The target is the RCK C-terminal domain of the putative transport protein NT01EI_3867 from Edwardsiella ictaluri: RDFDSRNGHSHELLQTMNIMVRNPNLSGLSIQEVPILNSDTIVCSRLKRGDFLMVPLPTTQIESGDLLHLVGQKQELENARLVIGE

The starting binder is a nanobody (VHH): QLQLQESGPGLVKPSETLSLTCTVSGGSVLSPGYYSGWIRQPPGKGLEWIGDIDSSGITLYNPSLENRVTISVDTSKNQFSLKLSSVTAADTAVYYCARHRDIEEETSGILVRGQGTLVTVSS

The predicted pose of the binder on its target:
Amino acid sequence: RDFDSRNGHSHELLQTMNIMVRNPNLSGLSIQEVPILNSDTIVCSRLKRGDFLMVPLPTTQIESGDLLHLVGQKQELENARLVIGE
Amino acid sequence: QLQLQESGPGLVKPSETLSLTCTVSGGSVLSPGYYSGWIRQPPGKGLEWIGDIDSSGITLYNPSLENRVTISVDTSKNQFSLKLSSVTAADTAVYYCARHRDIEEETSGILVRGQGTLVTVSS
């Protein structure tokens, strides 16, 4: 059995997702103000705004059109896509 | 296919430097469009992004760690490494090396990573 199967449900299958922020209700909120981005199982490692690339802080405000690089479990990332990108 | 494997000491004394190496097989350590980097998870806490290095050798680090962290590549051994200086008990964690796609467009995929190695900081 591979390592991921033996470690159970926590961090067993980490995935990546680049999600564009399309939900207008999130524009202007900081990372720490968006619950799905503060899950213990998701980390946002990068934010791209136009040609500008940064490592976001919890206080970094997001805007429509931002591209977020997330790492986490598949179901959590799919939920994040629904909240953030739709 | 592409595989990553962490190696290094599992026990590090406080104030010393944590040093880990990731060996890449089945592909190149430097590939355009990809970053190679490190993630950790302290016991009972969430995932923390440490930093990564791109195919041109440019590094980007978590601001909370950047004064203590160095990520480097040895292309002759197809390896990249992590050094975290001045460690304390707070640096005890499972450390994973990982490869991820550059952030150019909406994408998704499996994080290619090692199985993880526990590093304990203790006297």

The site centres on target strands carrying T16, N18, R46, K48 and H69. The binder's CDR3 pairs with the target backbone from L14 to N18, while CDR1, CDR2 and framework residues cover the area around target R46 and V55. Numbering is sequential along each chain and follows no antibody scheme. All structures and binding effects described here are predicted by computation, and none is measured experimentally.

## Design 1: E106Q/T107N/L111N

These CDR3 replacements give a predicted loss, so the starting design remains the incumbent. Binder residue 106 trades its salt bridge with target R22 for a hydrogen bond, 107 keeps only its backbone pairing with target N18, and 111 stops pairing with target L14. The pose shifts, and any of the three could be responsible.

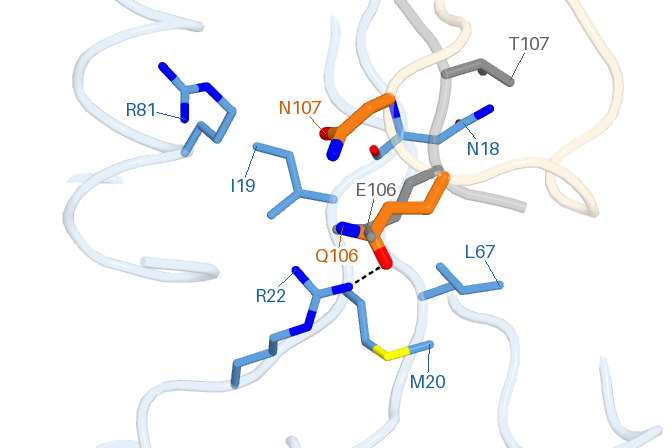
E106Q and T107N near target N18, M20 and R22, with old side chains gray, new ones orange and target residues blue. Only one of the repeated predictions is pictured each time, with dashes for its possible hydrogen bonds; the discussion ignores those that don't recur across predictions.

## Design 2: E105D

E105D is predicted to be harmless but is not adopted. This CDR3 residue bonds to target N18 through its backbone, which probably explains why a shorter side chain serves equally well.

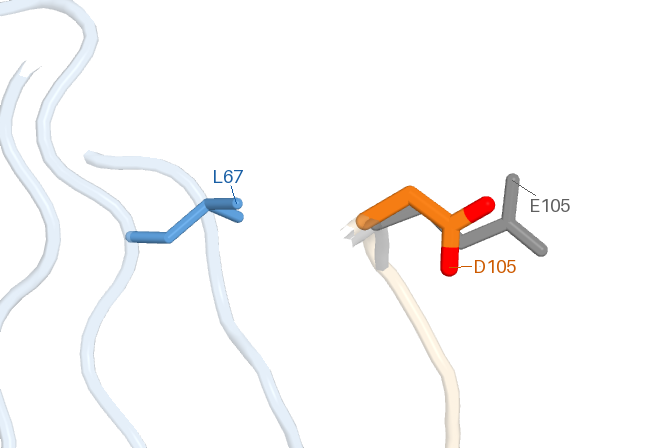
E105D beside target L67.

## Design 3: G109S/I110P/L111S

Predicted binding is essentially unchanged by these replacements, and the incumbent stays. In a shifted pose, binder S111 takes over the backbone pairing with target T16 from residue 109, and binder P110 lies against target Q15 and M17. The new arrangement appears to compensate for the contacts given up.

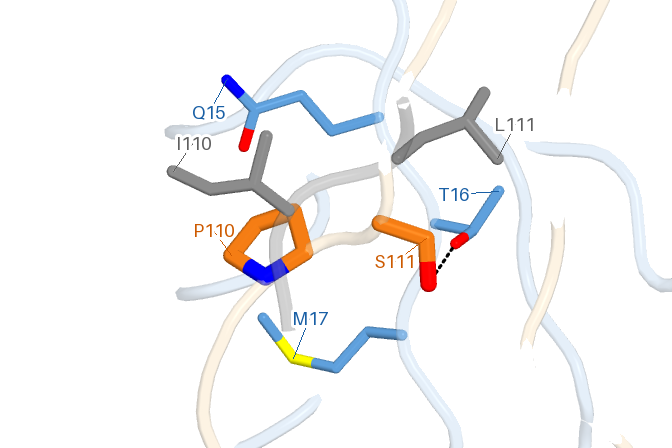
L111S and I110P with target Q15, T16 and M17, the old binder superimposed on the new pose.

## Design 4: L60D/I103L/E104M

This combination is predicted to be harmful and is discarded. Binder L103 occupies much the same site as isoleucine. Binder D60 gains a salt bridge with target R46, while the uncharged M104 loses the one with target K48. This design alone cannot separate their effects.

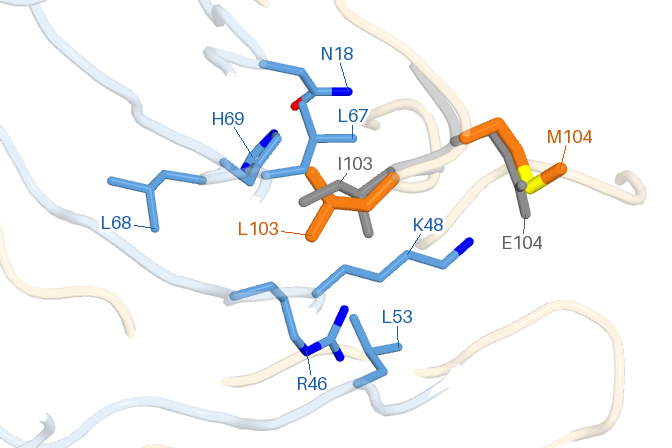
I103L and E104M among target R46, K48, L67 and H69.

## Design 5: G109H

G109H is neutral in the prediction and is not kept. Histidine preserves the backbone pairing with target T16 and adds another hydrogen bond to it, suggesting that this position does not require glycine.

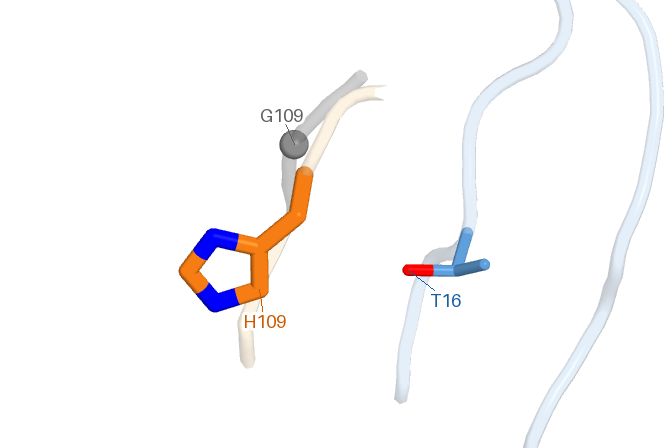
G109H next to target T16.

## Design 6: L60D

On its own, L60D brings a predicted loss and is dropped. Aspartate at this CDR2 position still touches target R46 and V55 and adds a salt bridge to the arginine, but binder P63 loses contact with target V55. The ion pair may not repay the cost of desolvating a carboxylate where leucine offers nonpolar packing.

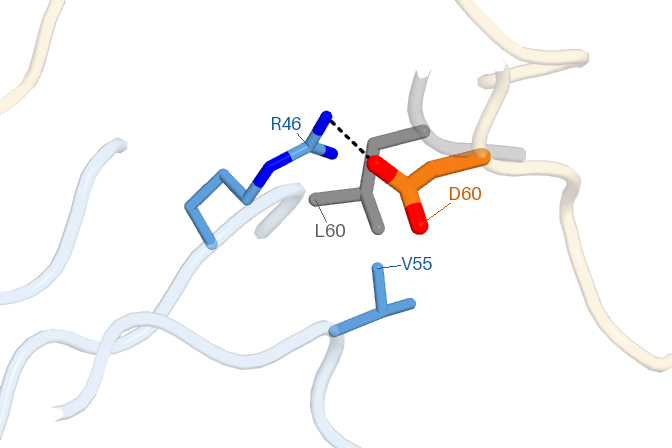
L60D with target R46 and V55.

## Design 7: I103W

I103W yields neither a predicted gain nor a loss, leaving the incumbent in place. Isoleucine nestles among target N18, R46, K48 and L67 to H69, whereas tryptophan lies along target T16 to N18 and bonds through its backbone to target N18 and H69. The larger residue seems to be accommodated by relocating.

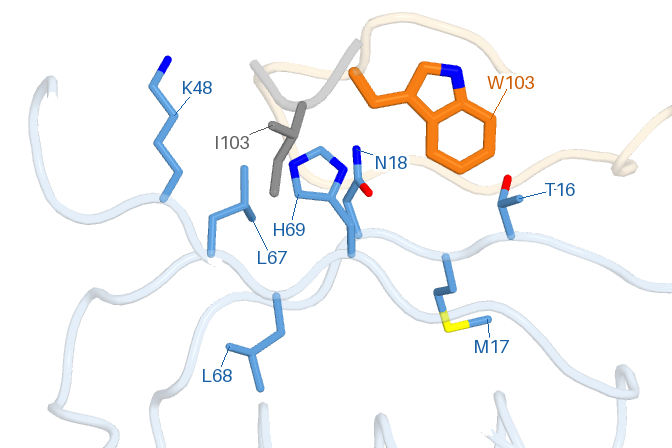
I103W with target T16, M17, N18, K48 and H69.

## Design 8: R101T/E104F/I110V

These replacements are predicted to be harmless, and none is carried forward. Binder residues 101 and 110 have little target contact before or after. Binder F104 gives up the salt bridge with target K48, so that bridge appears dispensable in this combination.

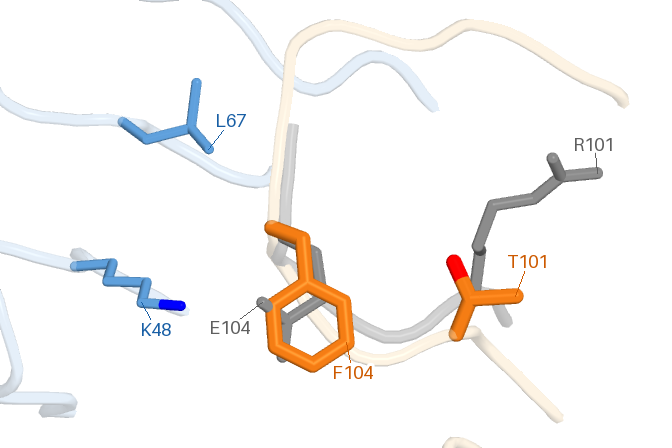
E104F and R101T, shown with target K48 and L67.

## Design 9: I110P

I110P gives a predicted gain, and this design becomes the incumbent. Like isoleucine, proline only grazes target L14 and Q15, so direct contact does not explain the result. Its ring may restrain CDR3 in a shape suited to the site. Elsewhere, binder H100 gains a hydrogen bond to target H69, and binder L111 exchanges contact with target T16 for V71.

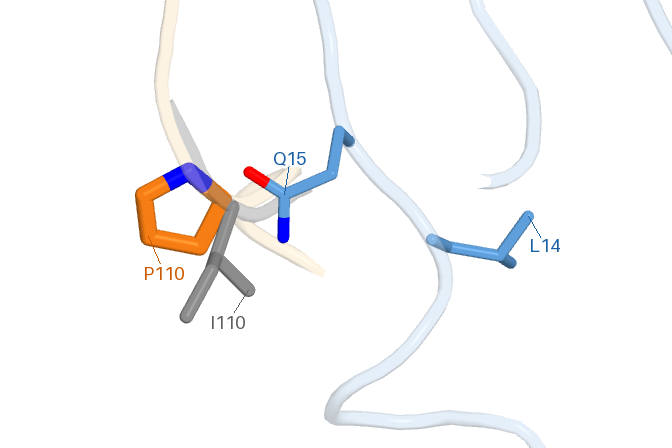
I110P beside target L14 and Q15.

## Design 10: G109S

Adding G109S leaves predicted binding about level, so the incumbent keeps glycine. Serine makes the same backbone pairing with target T16, again suggesting that the main chain matters more than the side chain here.

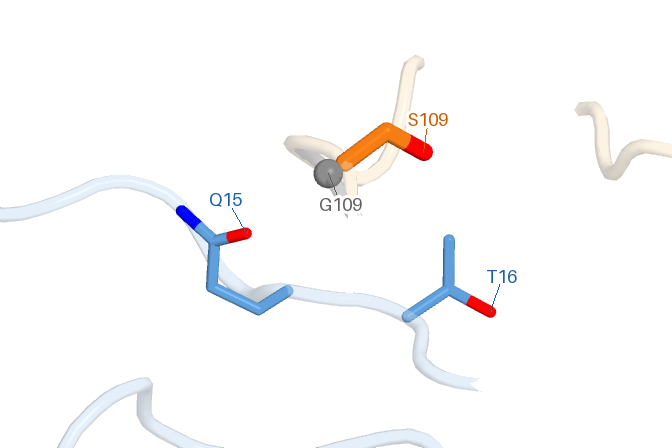
G109S near target Q15 and T16.

## Design 11: H100F/G109S/L111V

A large predicted gain follows from these replacements, and all three join P110 in the incumbent. Binder residue 100 gives up its hydrogen bond to target H69 and rests against target V71, a nonpolar partner suited to phenylalanine. Binder S109 and V111 retain their backbone pairing with target T16 and L14, respectively. Because G109S alone is neutral, H100F, L111V or the combination probably accounts for the gain.

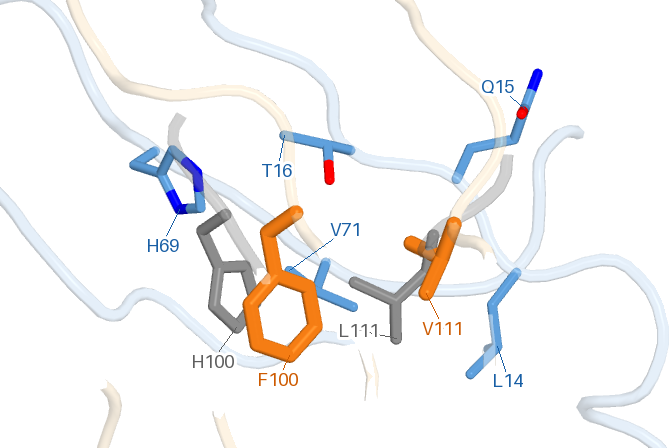
L111V and H100F with target L14, Q15, H69 and V71.

## Design 12: S28P/S55H/R101I

The prediction for this set is neutral, and it is not adopted. Binder positions 28 in CDR1 and 55 in CDR2 make no lasting contact with the target. Binder I101 reproduces arginine's packing against target T16 and its backbone hydrogen bond to target H69, so the positive charge seems unnecessary.

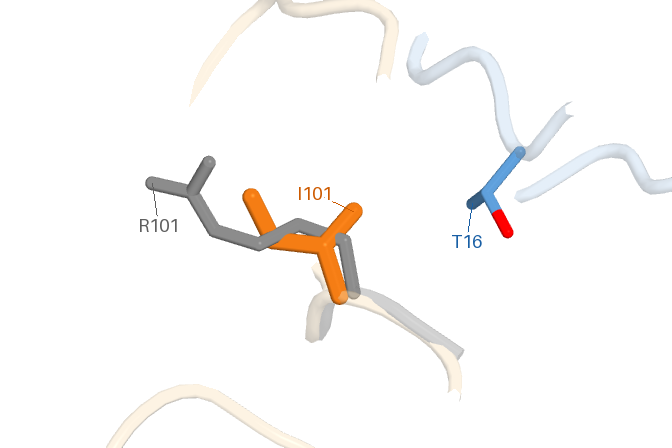
R101I beside target T16.

## Design 13: S36W/S55H/R101I

This set is predicted to be slightly helpful and enters the incumbent. Binder W36 and H55 do not engage the target, I101 keeps the arginine's contacts, and binder F100 now also reaches target H69. Comparison with design 12 hints at an indirect effect of W36, although the absence of S28P could also matter.

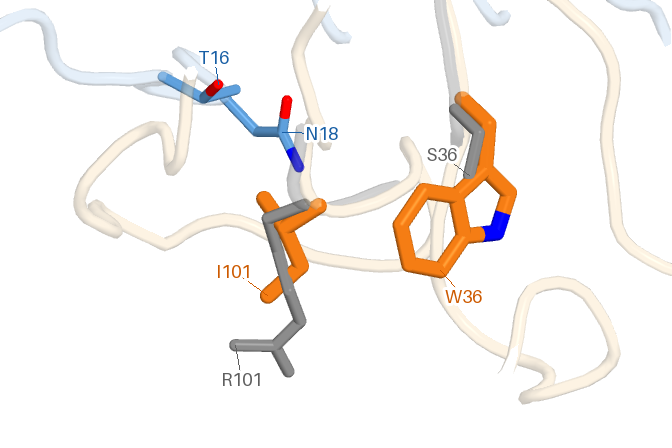
R101I and S36W, shown with target T16 and N18.

## Design 14: F100H/I101R/V111I

These replacements produce a large predicted loss and are rejected. Binder H100 and R101, both restored from the start, only brush the target, forfeiting close packing against target H69, V71 and T16. Binder I111 keeps valine's contacts and adds target V71. The reversions are therefore the likelier cause, though neither is isolated.

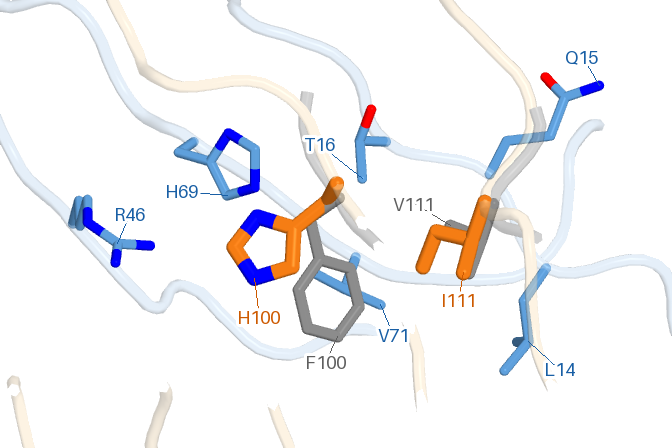
V111I and F100H with target L14, T16, H69 and V71.

## Design 15: Y61W/I103E/E104Y

Together these replacements are predicted to be very harmful, and the incumbent stands. Binder residue 61 remains peripheral, and Y104 exchanges the salt bridge with target K48 for packing. Binder E103 loses all of isoleucine's packing, including that against target L53, L67 and L68. A carboxylate plausibly suits this partly nonpolar patch poorly, but the other replacements may contribute.

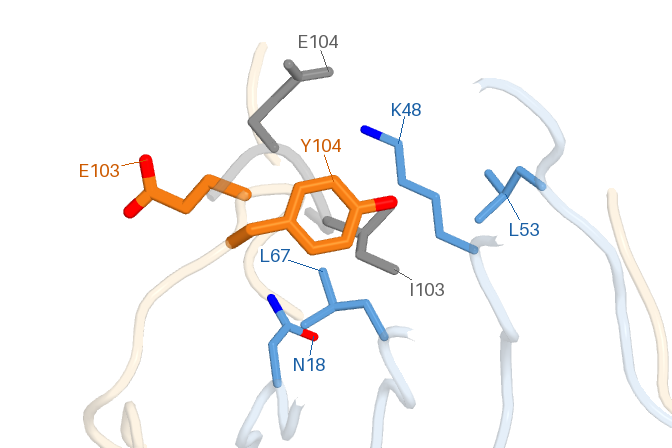
I103E and E104Y with target N18, K48, L53 and L67, the old binder superimposed on the new pose.

## Final design and interface preferences

The best design overall is design 13: QLQLQESGPGLVKPSETLSLTCTVSGGSVLSPGYYWGWIRQPPGKGLEWIGDIDHSGITLYNPSLENRVTISVDTSKNQFSLKLSSVTAADTAVYYCARFIDIEEETSSPVVRGQGTLVTVSS

It carries S36W/S55H/H100F/R101I/G109S/I110P/L111V and shows a large predicted gain over the start, with a confidently modelled interface.

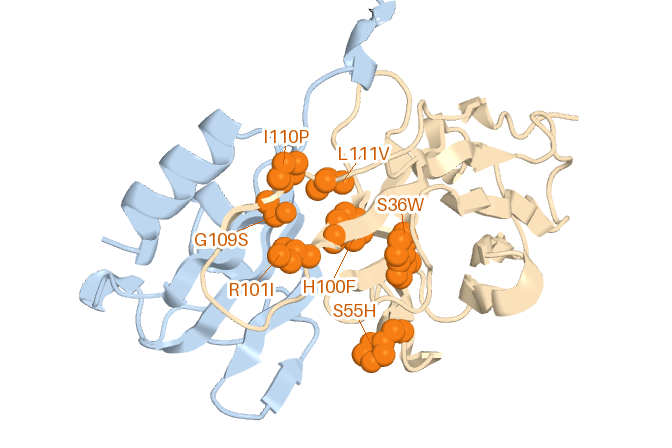
The final complex, with the target pale blue, the binder pale orange and side chains that differ from the start as orange spheres.

The predictions favor a CDR3 whose residues 107, 109 and 111 pair with the backbone of target N18, T16 and L14, with proline at binder position 110. They also favor nonpolar side chains nearby: phenylalanine at 100 against target H69 and V71, valine at 111 against target L14, and isoleucine at 103 against target L53 and L67. The support for binder F100 and V111 comes only from combined replacements. Outside CDR3, the favored binder keeps Y35, D52 and L60 around target R46, and W49 and P63 against target V55.

Binder positions 101, 104, 105 and 109 appear more permissive. The predictions argue against aspartate at binder position 60, despite its salt bridge. Less directly, they disfavor glutamate at 103, a return to histidine at 100, and neutral amides placed together at 106, 107 and 111.